Biochemist: The target is a bacterial DnaJ domain-containing protein, with this sequence: KESEQIKIDKAYKLLNVSQGEELSEIKKRFKKLLYKYHPDRVYNQGQEVVDKYTLTFQSIQAAFETIQADKSTQTTLRAS

The starting nanobody, numbered sequentially along its chain, is: QVQLVESGGGLVQPGGSLRLSCVASGFTSSDTATNWFRQAPGKEREFVAGVMDDDGRTYYADSVKGRFTVSRDDAKNTVYLQMNSLKPEDTGVYYCKRINLLTGAPLWGQGTQVTVSS

Here is the predicted structure of the unmutated complex.
Amino acid sequence: KESEQIKIDKAYKLLNVSQGEELSEIKKRFKKLLYKYHPDRVYNQGQEVVDKYTLTFQSIQAAFETIQADKSTQTTLRAS
Amino acid sequence: QVQLVESGGGLVQPGGSLRLSCVASGFTSSDTATNWFRQAPGKEREFVAGVMDDDGRTYYADSVKGRFTVSRDDAKNTVYLQMNSLKPEDTGVYYCKRINLLTGAPLWGQGTQVTVSS
């Protein structure tokens, strides 16, 4: 079974960022990756290409959501 | 509440140039990307070019590389599409689309006609 820490580690690796980076910098990388793999850019290149971009796009979104949650937990612990 | 308005279209001879504008009213954001699409009669809409609104990174369809340039004027909340060396196959309605990269929310303009005719 996959632990929550392994899921978190994979998210940082997918975005090619480190856990020590500020969320604002990670967000910049995330936006760059989302745009790079946005299905709009390949809309008329055939369904196989659109599907590949869509899957990659969704993985990037999921990874960022995981990182946001991780950063929120860290911020809450620091503020307490 | 937010609208995109394209302008600058028209009739031009092959080899000519036009500059399209996409003006956004009602907001400014660094979390968006602005894409240009075109649609010729009887065809599906196709991607032409785009720009990330925060860092200015641009992308182009292969059919327009070297001929079209996307640029921005942040003070006017405007994205431009400079179209050079126009060909009849560039004819169509040109739309700008703004995408919020964080939420995925899209916003479309109503389009501007470009006709390249010999």

Structural biologist: Every structure and every change in binding here is a computed prediction, unconfirmed by measurement.

Biochemist: The first step is Gly50Asn in CDR2, where the glycine grazes the target's Tyr35. Would you tag the prediction better, worse or a tie?

Structural biologist: Worse, so the parent sequence stays. The variant has no reliable docked position, perhaps because there is little room for a side chain here.

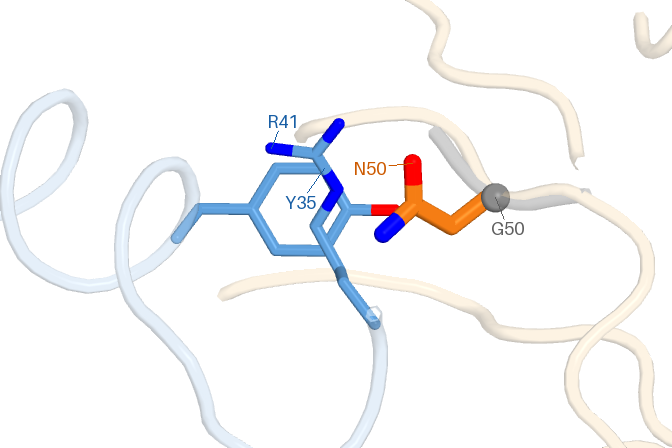
Gly50Asn laid onto the parent's pose near target Tyr35 and Arg41, with the old residue gray, the new one orange and the target's residues blue. Throughout, dashed lines are the polar contacts of just the one model drawn; the description keeps to bonds found in a majority of the models.

Biochemist: Asn100 in CDR3 has no lasting contact with the target. Is predicted binding diminished by Asn100Tyr?

Structural biologist: No, it is enhanced, and this becomes the parent sequence. The tyrosine makes no lasting contact either, but the binder's Ile99 now meets target Tyr35, and its Leu101 meets target Leu34. The mutation may help by shaping the loop.

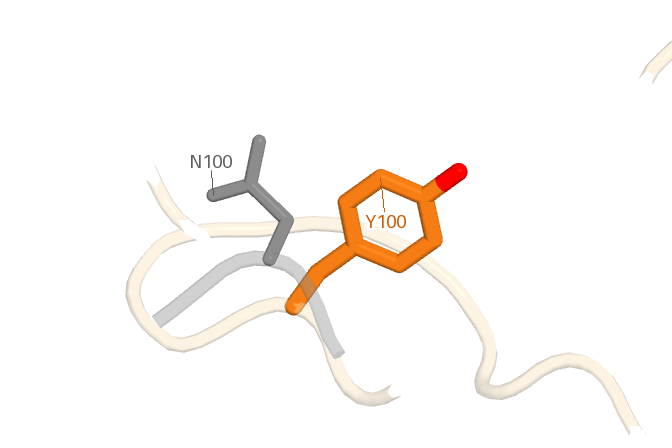
Asn100Tyr, with no target residue close enough to draw.

Biochemist: Met52 in CDR2 lies against the target's Lys31, Lys32 and Tyr35. Is Met52Phe predicted to outperform the parent?

Structural biologist: No, it underperforms badly and is dropped. No convincing complex emerges. With these neighbors, a rigid ring may not fit where flexible methionine does.

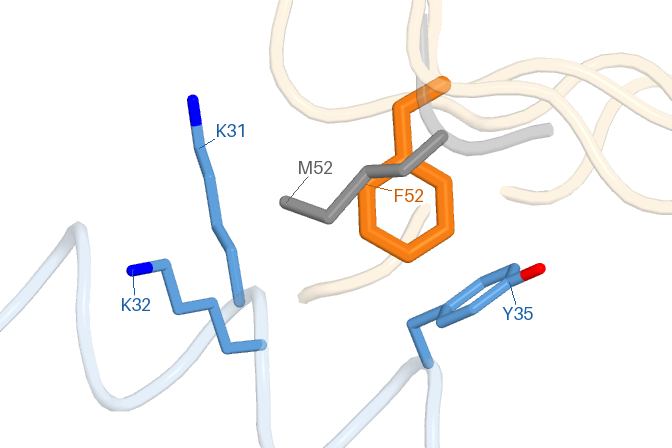
Met52Phe with target Lys31, Lys32 and Tyr35.

Biochemist: Next is Ala33Ser + Met52Phe + Asp55Glu. Ala33 in CDR1 rests on target Tyr35, Met52 sits as before, and Asp55 in CDR2 forms a salt bridge with target Lys32. Does this make a weaker predicted binder?

Structural biologist: Stronger, in fact, and all three are kept. The nanobody settles into a different position. Ser33 hydrogen-bonds to target His38, Phe52 lies against target Lys31, Leu34, Tyr35 and His38, and Glu55 has no regular partner. Since Phe52 fares poorly alone, it seems to need one or both companions, though their contributions cannot be separated.

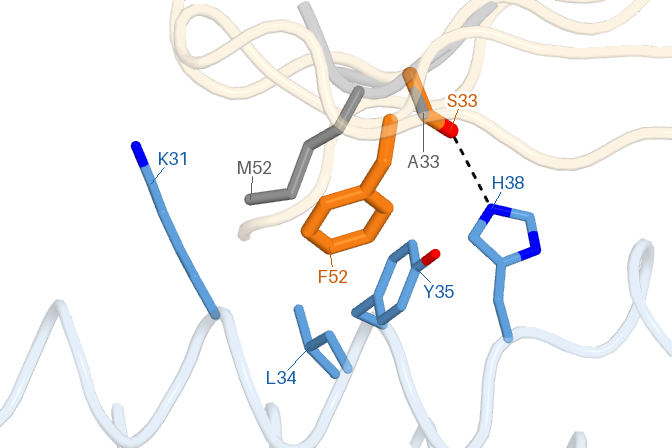
Met52Phe and Ala33Ser with target Lys31, Leu34, Tyr35 and His38, the old binder laid onto the new pose.

Biochemist: Assume Asn35Trp + Tyr59Phe + Leu102Met. Asn35 in CDR1 hydrogen-bonds to target Asp40, Tyr59 in CDR2 contacts target Tyr35 and Arg41, and Leu102 in CDR3 contacts target Phe30 and Phe64. Is binding predicted to drop?

Structural biologist: Yes, sharply, so none is kept. The docking becomes uncertain. Bulky tryptophan replacing a small hydrogen-bonding residue is a suspect, but the mutations are not separated.

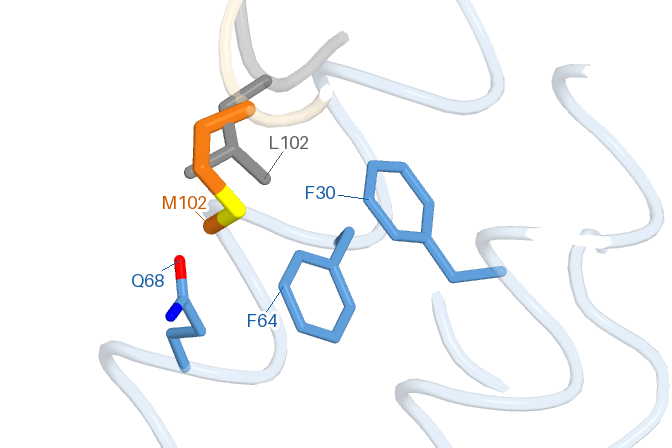
Leu102Met with target Phe30, Phe64 and Gln68.

Biochemist: Tyr59 therefore still lies against the target's Tyr35 and Arg41. Is predicted binding better after Tyr59Glu, or not?

Structural biologist: Better, and it joins the parent sequence. Glu59 hydrogen-bonds to Tyr35 and forms a salt bridge with Arg41, so an acid probably suits these neighbors more than a ring does. The binder's Phe52 also trades target Lys31 and Leu34 for Asp40 and Arg41.

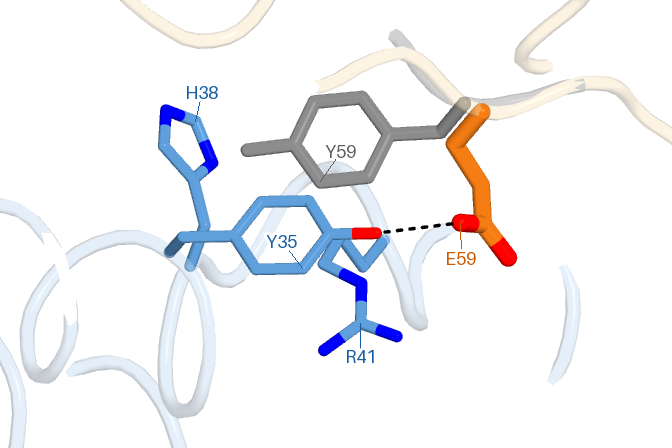
Tyr59Glu with target Tyr35, His38 and Arg41.

Biochemist: Asp31 in CDR1 forms salt bridges with the target's Lys27 and Lys31. Is Asp31Leu predicted to be better, worse or level?

Structural biologist: Far worse, and it is discarded. Leucine finds no stable contact, and the binder's Ser33 loses its bond to target His38. The lysines likely need a negative partner, which a hydrocarbon cannot supply.

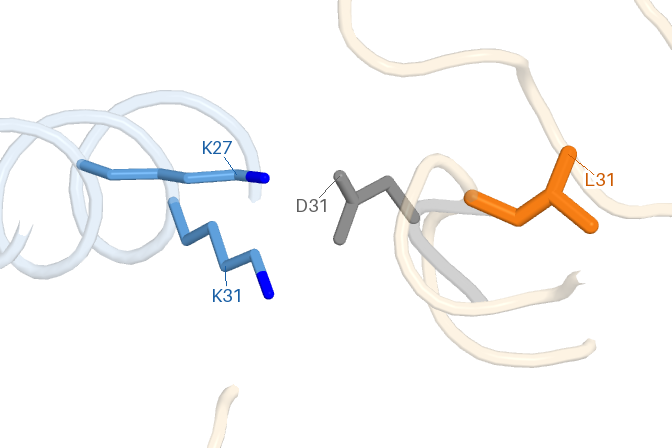
Asp31Leu with target Lys27 and Lys31.

Biochemist: Ile99 in CDR3 now only brushes target His38 and Asp40. Does Ile99Thr diminish predicted binding?

Structural biologist: No, it enhances it and is carried forward. Threonine brushes the same residues, while the binder's Thr58 gains a backbone hydrogen bond with target Tyr35. A smaller, polar side chain may suit this polar spot, but the contacts do not settle it.

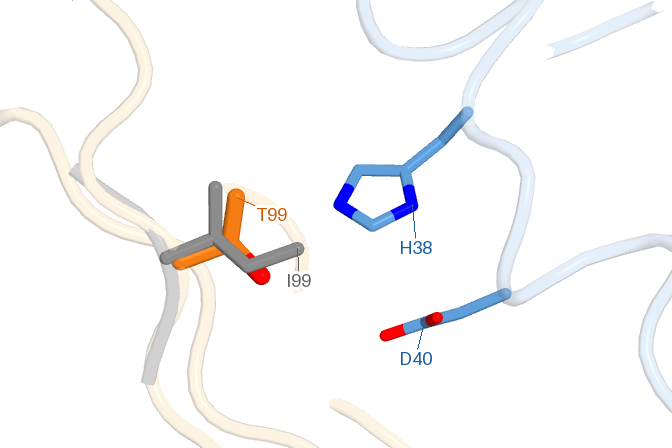
Ile99Thr with target His38 and Asp40.

Biochemist: Take that Thr58 in CDR2, with its backbone bond to target Tyr35. Should Thr58Asp outperform the parent?

Structural biologist: No, it is predicted to underperform, so threonine stays. Asp58 loses that bond, the binder's Glu59 and Arg57 also let go of Tyr35, and Arg57 ends up near the like-charged target Arg41. The mutation probably unsettles this stretch of CDR2.

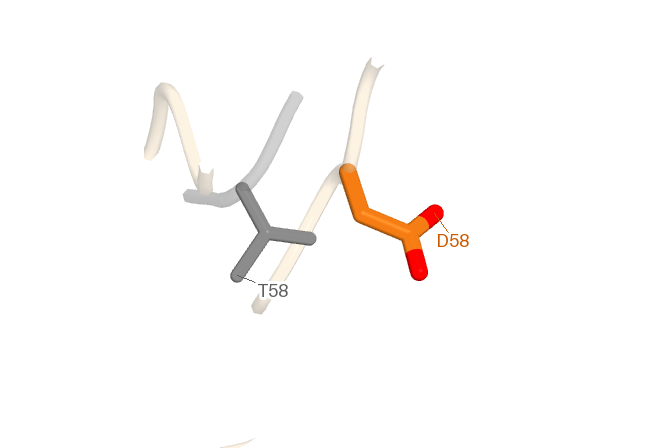
Thr58Asp, with no target residue near enough to show.

Biochemist: Now Asp31Trp + Leu101Ile. Asp31 pairs with target Lys27 and Lys31, while Leu101 in CDR3 touches target Leu34 and has a backbone hydrogen bond with target Gln61. Is the modelled binder weaker?

Structural biologist: Yes, much weaker, and neither is kept. Ile101 retains those contacts and adds target Phe30, but Trp31 merely skims target Lys31. The lost salt bridges are the likelier cause, as with Asp31Leu.

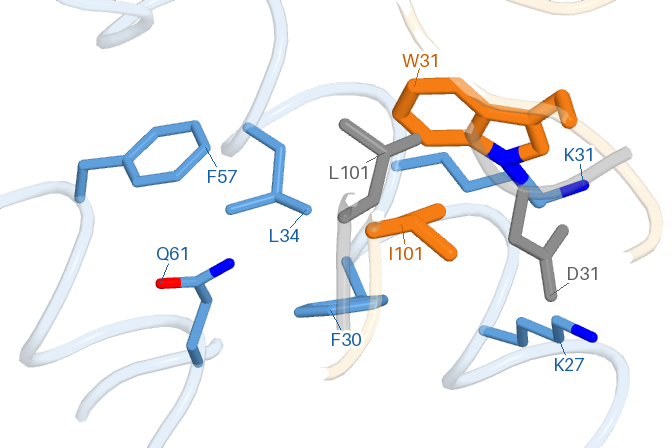
Leu101Ile and Asp31Trp with target Lys27, Phe30, Lys31, Leu34 and Gln61.

Biochemist: Suppose Asp53Glu + Asp54Arg + Thr103Phe. In CDR2, Asp53 grazes target Lys31 and Tyr35, and Asp54 forms a salt bridge with that lysine. Thr103 in CDR3 grazes target Gln61. Does predicted binding drop?

Structural biologist: Yes, steeply, and the parent stands. No dependable binding mode appears. Arg54 could be repelled by the lysine, although the other mutations may contribute.

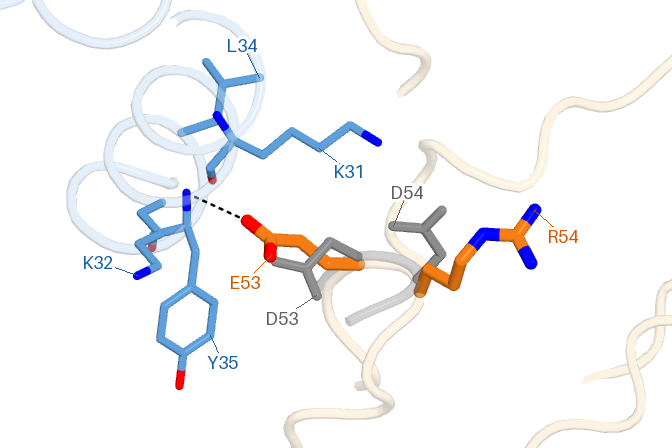
Asp53Glu and Asp54Arg with target Lys31, Lys32, Leu34 and Tyr35.

Biochemist: Phe52 in CDR2 nestles among the target's Tyr35, His38, Asp40 and Arg41. Is binding expected to be better after Phe52Leu?

Structural biologist: No, worse, so phenylalanine remains. Leucine keeps Tyr35, His38 and Arg41 but no longer reaches Asp40, and the binder's Glu59 loses its hydrogen bond to Tyr35. In this pose, the broader ring probably fills the site better.

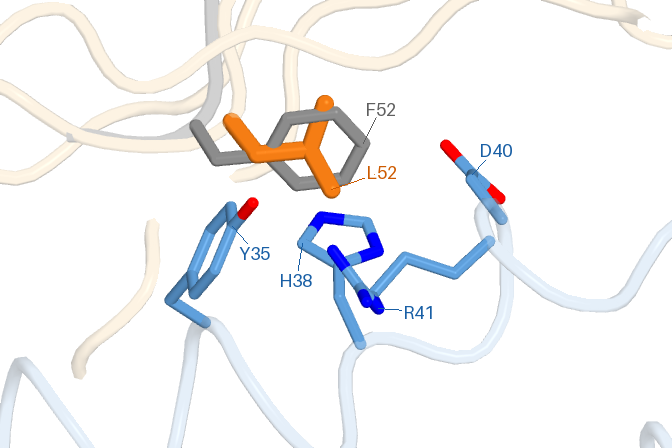
Phe52Leu with target Tyr35, His38, Asp40 and Arg41.

Biochemist: How would you tag the prediction for Asp31Tyr + Glu59Gln? Asp31 holds target Lys27 and Lys31, and Glu59 holds target Tyr35 and Arg41.

Structural biologist: Far worse, and both are dropped. The nanobody reorients, leaving Tyr31 without a partner, while Gln59 hydrogen-bonds to the backbone of target Asp40, Tyr43 and Asn44. These bonds apparently cannot replace the salt bridges, though each mutation's share is unknown.

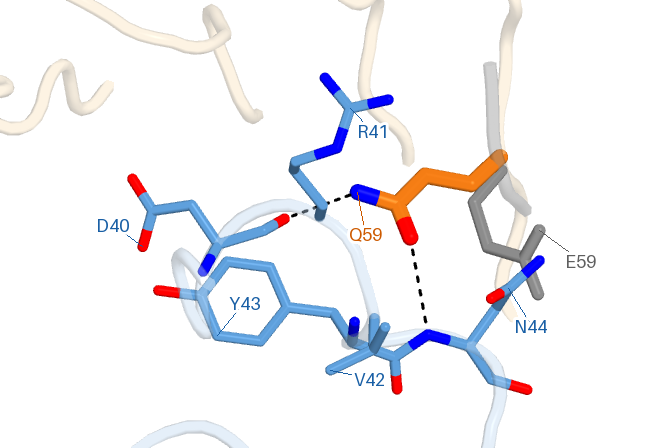
Glu59Gln with target Asp40, Arg41, Tyr43 and Asn44, the old binder laid onto the new pose.

Biochemist: Asp54 in CDR2 still has its salt bridge to target Lys31. Is computed binding diminished with Asp54Tyr?

Structural biologist: Yes, diminished, so aspartate stays. Tyrosine leans on the lysine but cannot balance its charge, which likely explains the loss. The binder's Thr58 also gives up its backbone bond with target Tyr35.

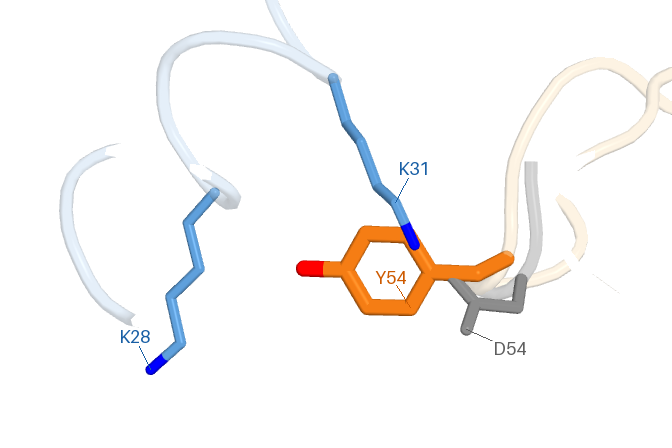
Asp54Tyr with target Lys28 and Lys31.

Biochemist: Neither Thr28 in CDR1 nor Pro106 in CDR3 keeps in contact with the target. Would Thr28Pro + Pro106Ser outperform the parent?

Structural biologist: Yes, it is predicted to, and both are adopted. Neither new residue engages the target, but the binder's Asp31 and Glu55 now press against target Lys31. Proline restricts the backbone, so altered loop shape is plausible, without either mutation earning separate credit.

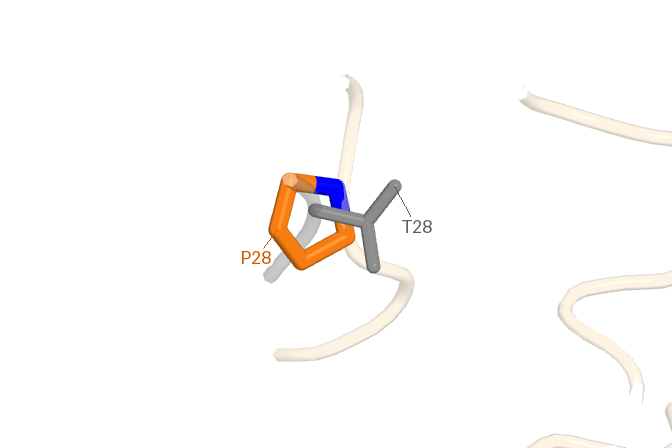
Thr28Pro, with no target residue within drawing distance.

Biochemist: In CDR3, Leu101 contacts target Leu34 and Gln61, and Leu102 rests on target Phe30. I wonder whether Leu101Arg + Leu102Trp weakens predicted binding.

Structural biologist: It does, greatly, and the leucines stay. Trp102 spreads across target Lys27, Phe30, Lys31 and Phe64, while Arg101 keeps the old contacts but brings positive charge beside Lys31. The binder's Asp31 loses its salt bridges, so repulsion or crowding probably outweighs the added contact.

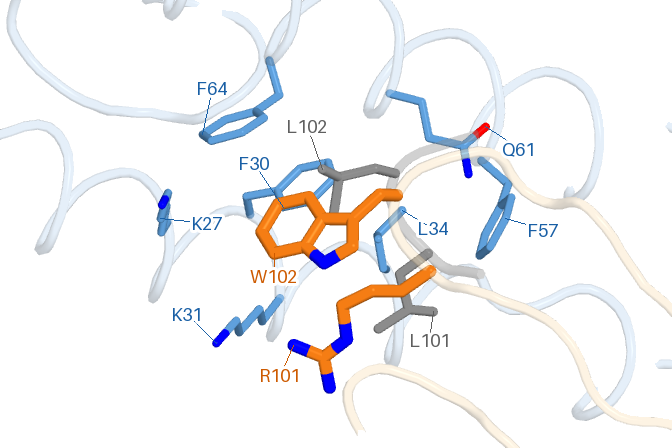
Leu101Arg and Leu102Trp with target Lys27, Phe30, Lys31, Leu34, Gln61 and Phe64.

Biochemist: Lys97 in CDR3 forms a salt bridge with target Asp40. Assuming Lys97Asn, is binding predicted to fall?

Structural biologist: Yes, a long way, so lysine is retained. Asparagine hardly reaches Asp40, the nanobody moves, and its Ser33 and Asn35 lose their hydrogen bonds to target His38 and Asp40. The long, positive side chain seems to anchor this arrangement.

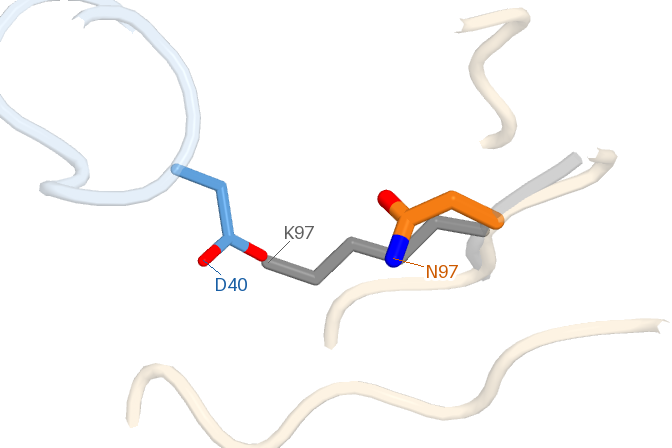
Lys97Asn with target Asp40, the old binder laid onto the new pose.

Biochemist: Asn35 in CDR1 hydrogen-bonds to that same target Asp40. Is predicted binding better after Asn35Tyr, or not?

Structural biologist: It is far worse, and the parent is unchanged. The variant cannot be placed reliably on the target. As with the earlier tryptophan, a large ring probably does not fit here.

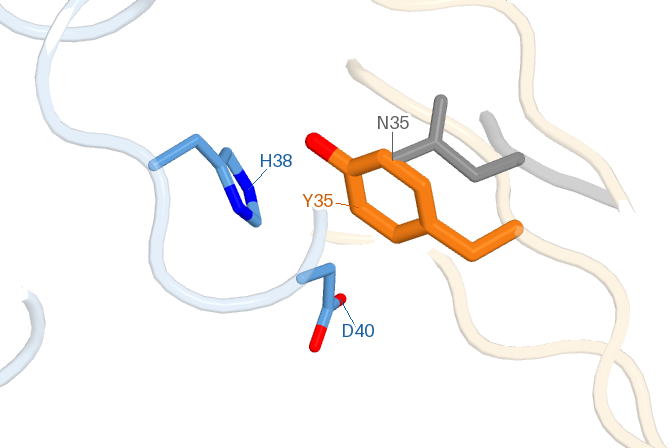
Asn35Tyr with target His38 and Asp40.

Biochemist: Which design is best overall?

Structural biologist: The one carrying Thr28Pro + Ala33Ser + Met52Phe + Asp55Glu + Tyr59Glu + Ile99Thr + Asn100Tyr + Pro106Ser. It is predicted to bind far better than the start, with a confidently modelled interface.

Its sequence is: QVQLVESGGGLVQPGGSLRLSCVASGFPSSDTSTNWFRQAPGKEREFVAGVFDDEGRTEYADSVKGRFTVSRDDAKNTVYLQMNSLKPEDTGVYYCKRTYLLTGASLWGQGTQVTVSS

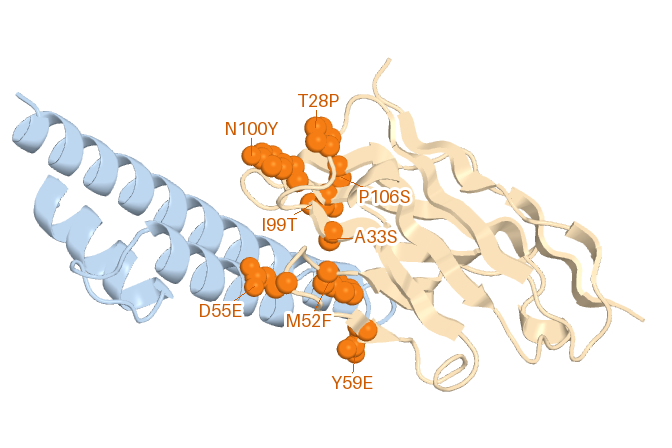
The whole final complex, with the target pale blue, the binder pale orange and the side chains that differ from the start as orange spheres.

Biochemist: What does this target want from a binder?

Structural biologist: The predictions favor matched charges above all. The binder's Asp31 pairs with target Lys27 and Lys31, Asp54 with target Lys31, Glu59 with target Arg41, and Lys97 with target Asp40. Small polar side chains, Ser33 and Asn35, supply hydrogen bonds to target His38 and Asp40.

They also favor an aromatic Phe52 against target Tyr35 and His38, when accompanied by Ser33 and Glu55, along with Thr58 bonding through its backbone to that tyrosine. The binder's Leu101 and Leu102 suit the hydrophobic target Leu34 and Phe30. Loop positions without direct contacts can help too, probably through loop shape.

They disfavor trading those salt bridges for neutral or hydrophobic side chains, putting large rings at binder position 35 or asparagine at 50, and, judging from combined mutations only, bringing positive charge near the target's Lys31.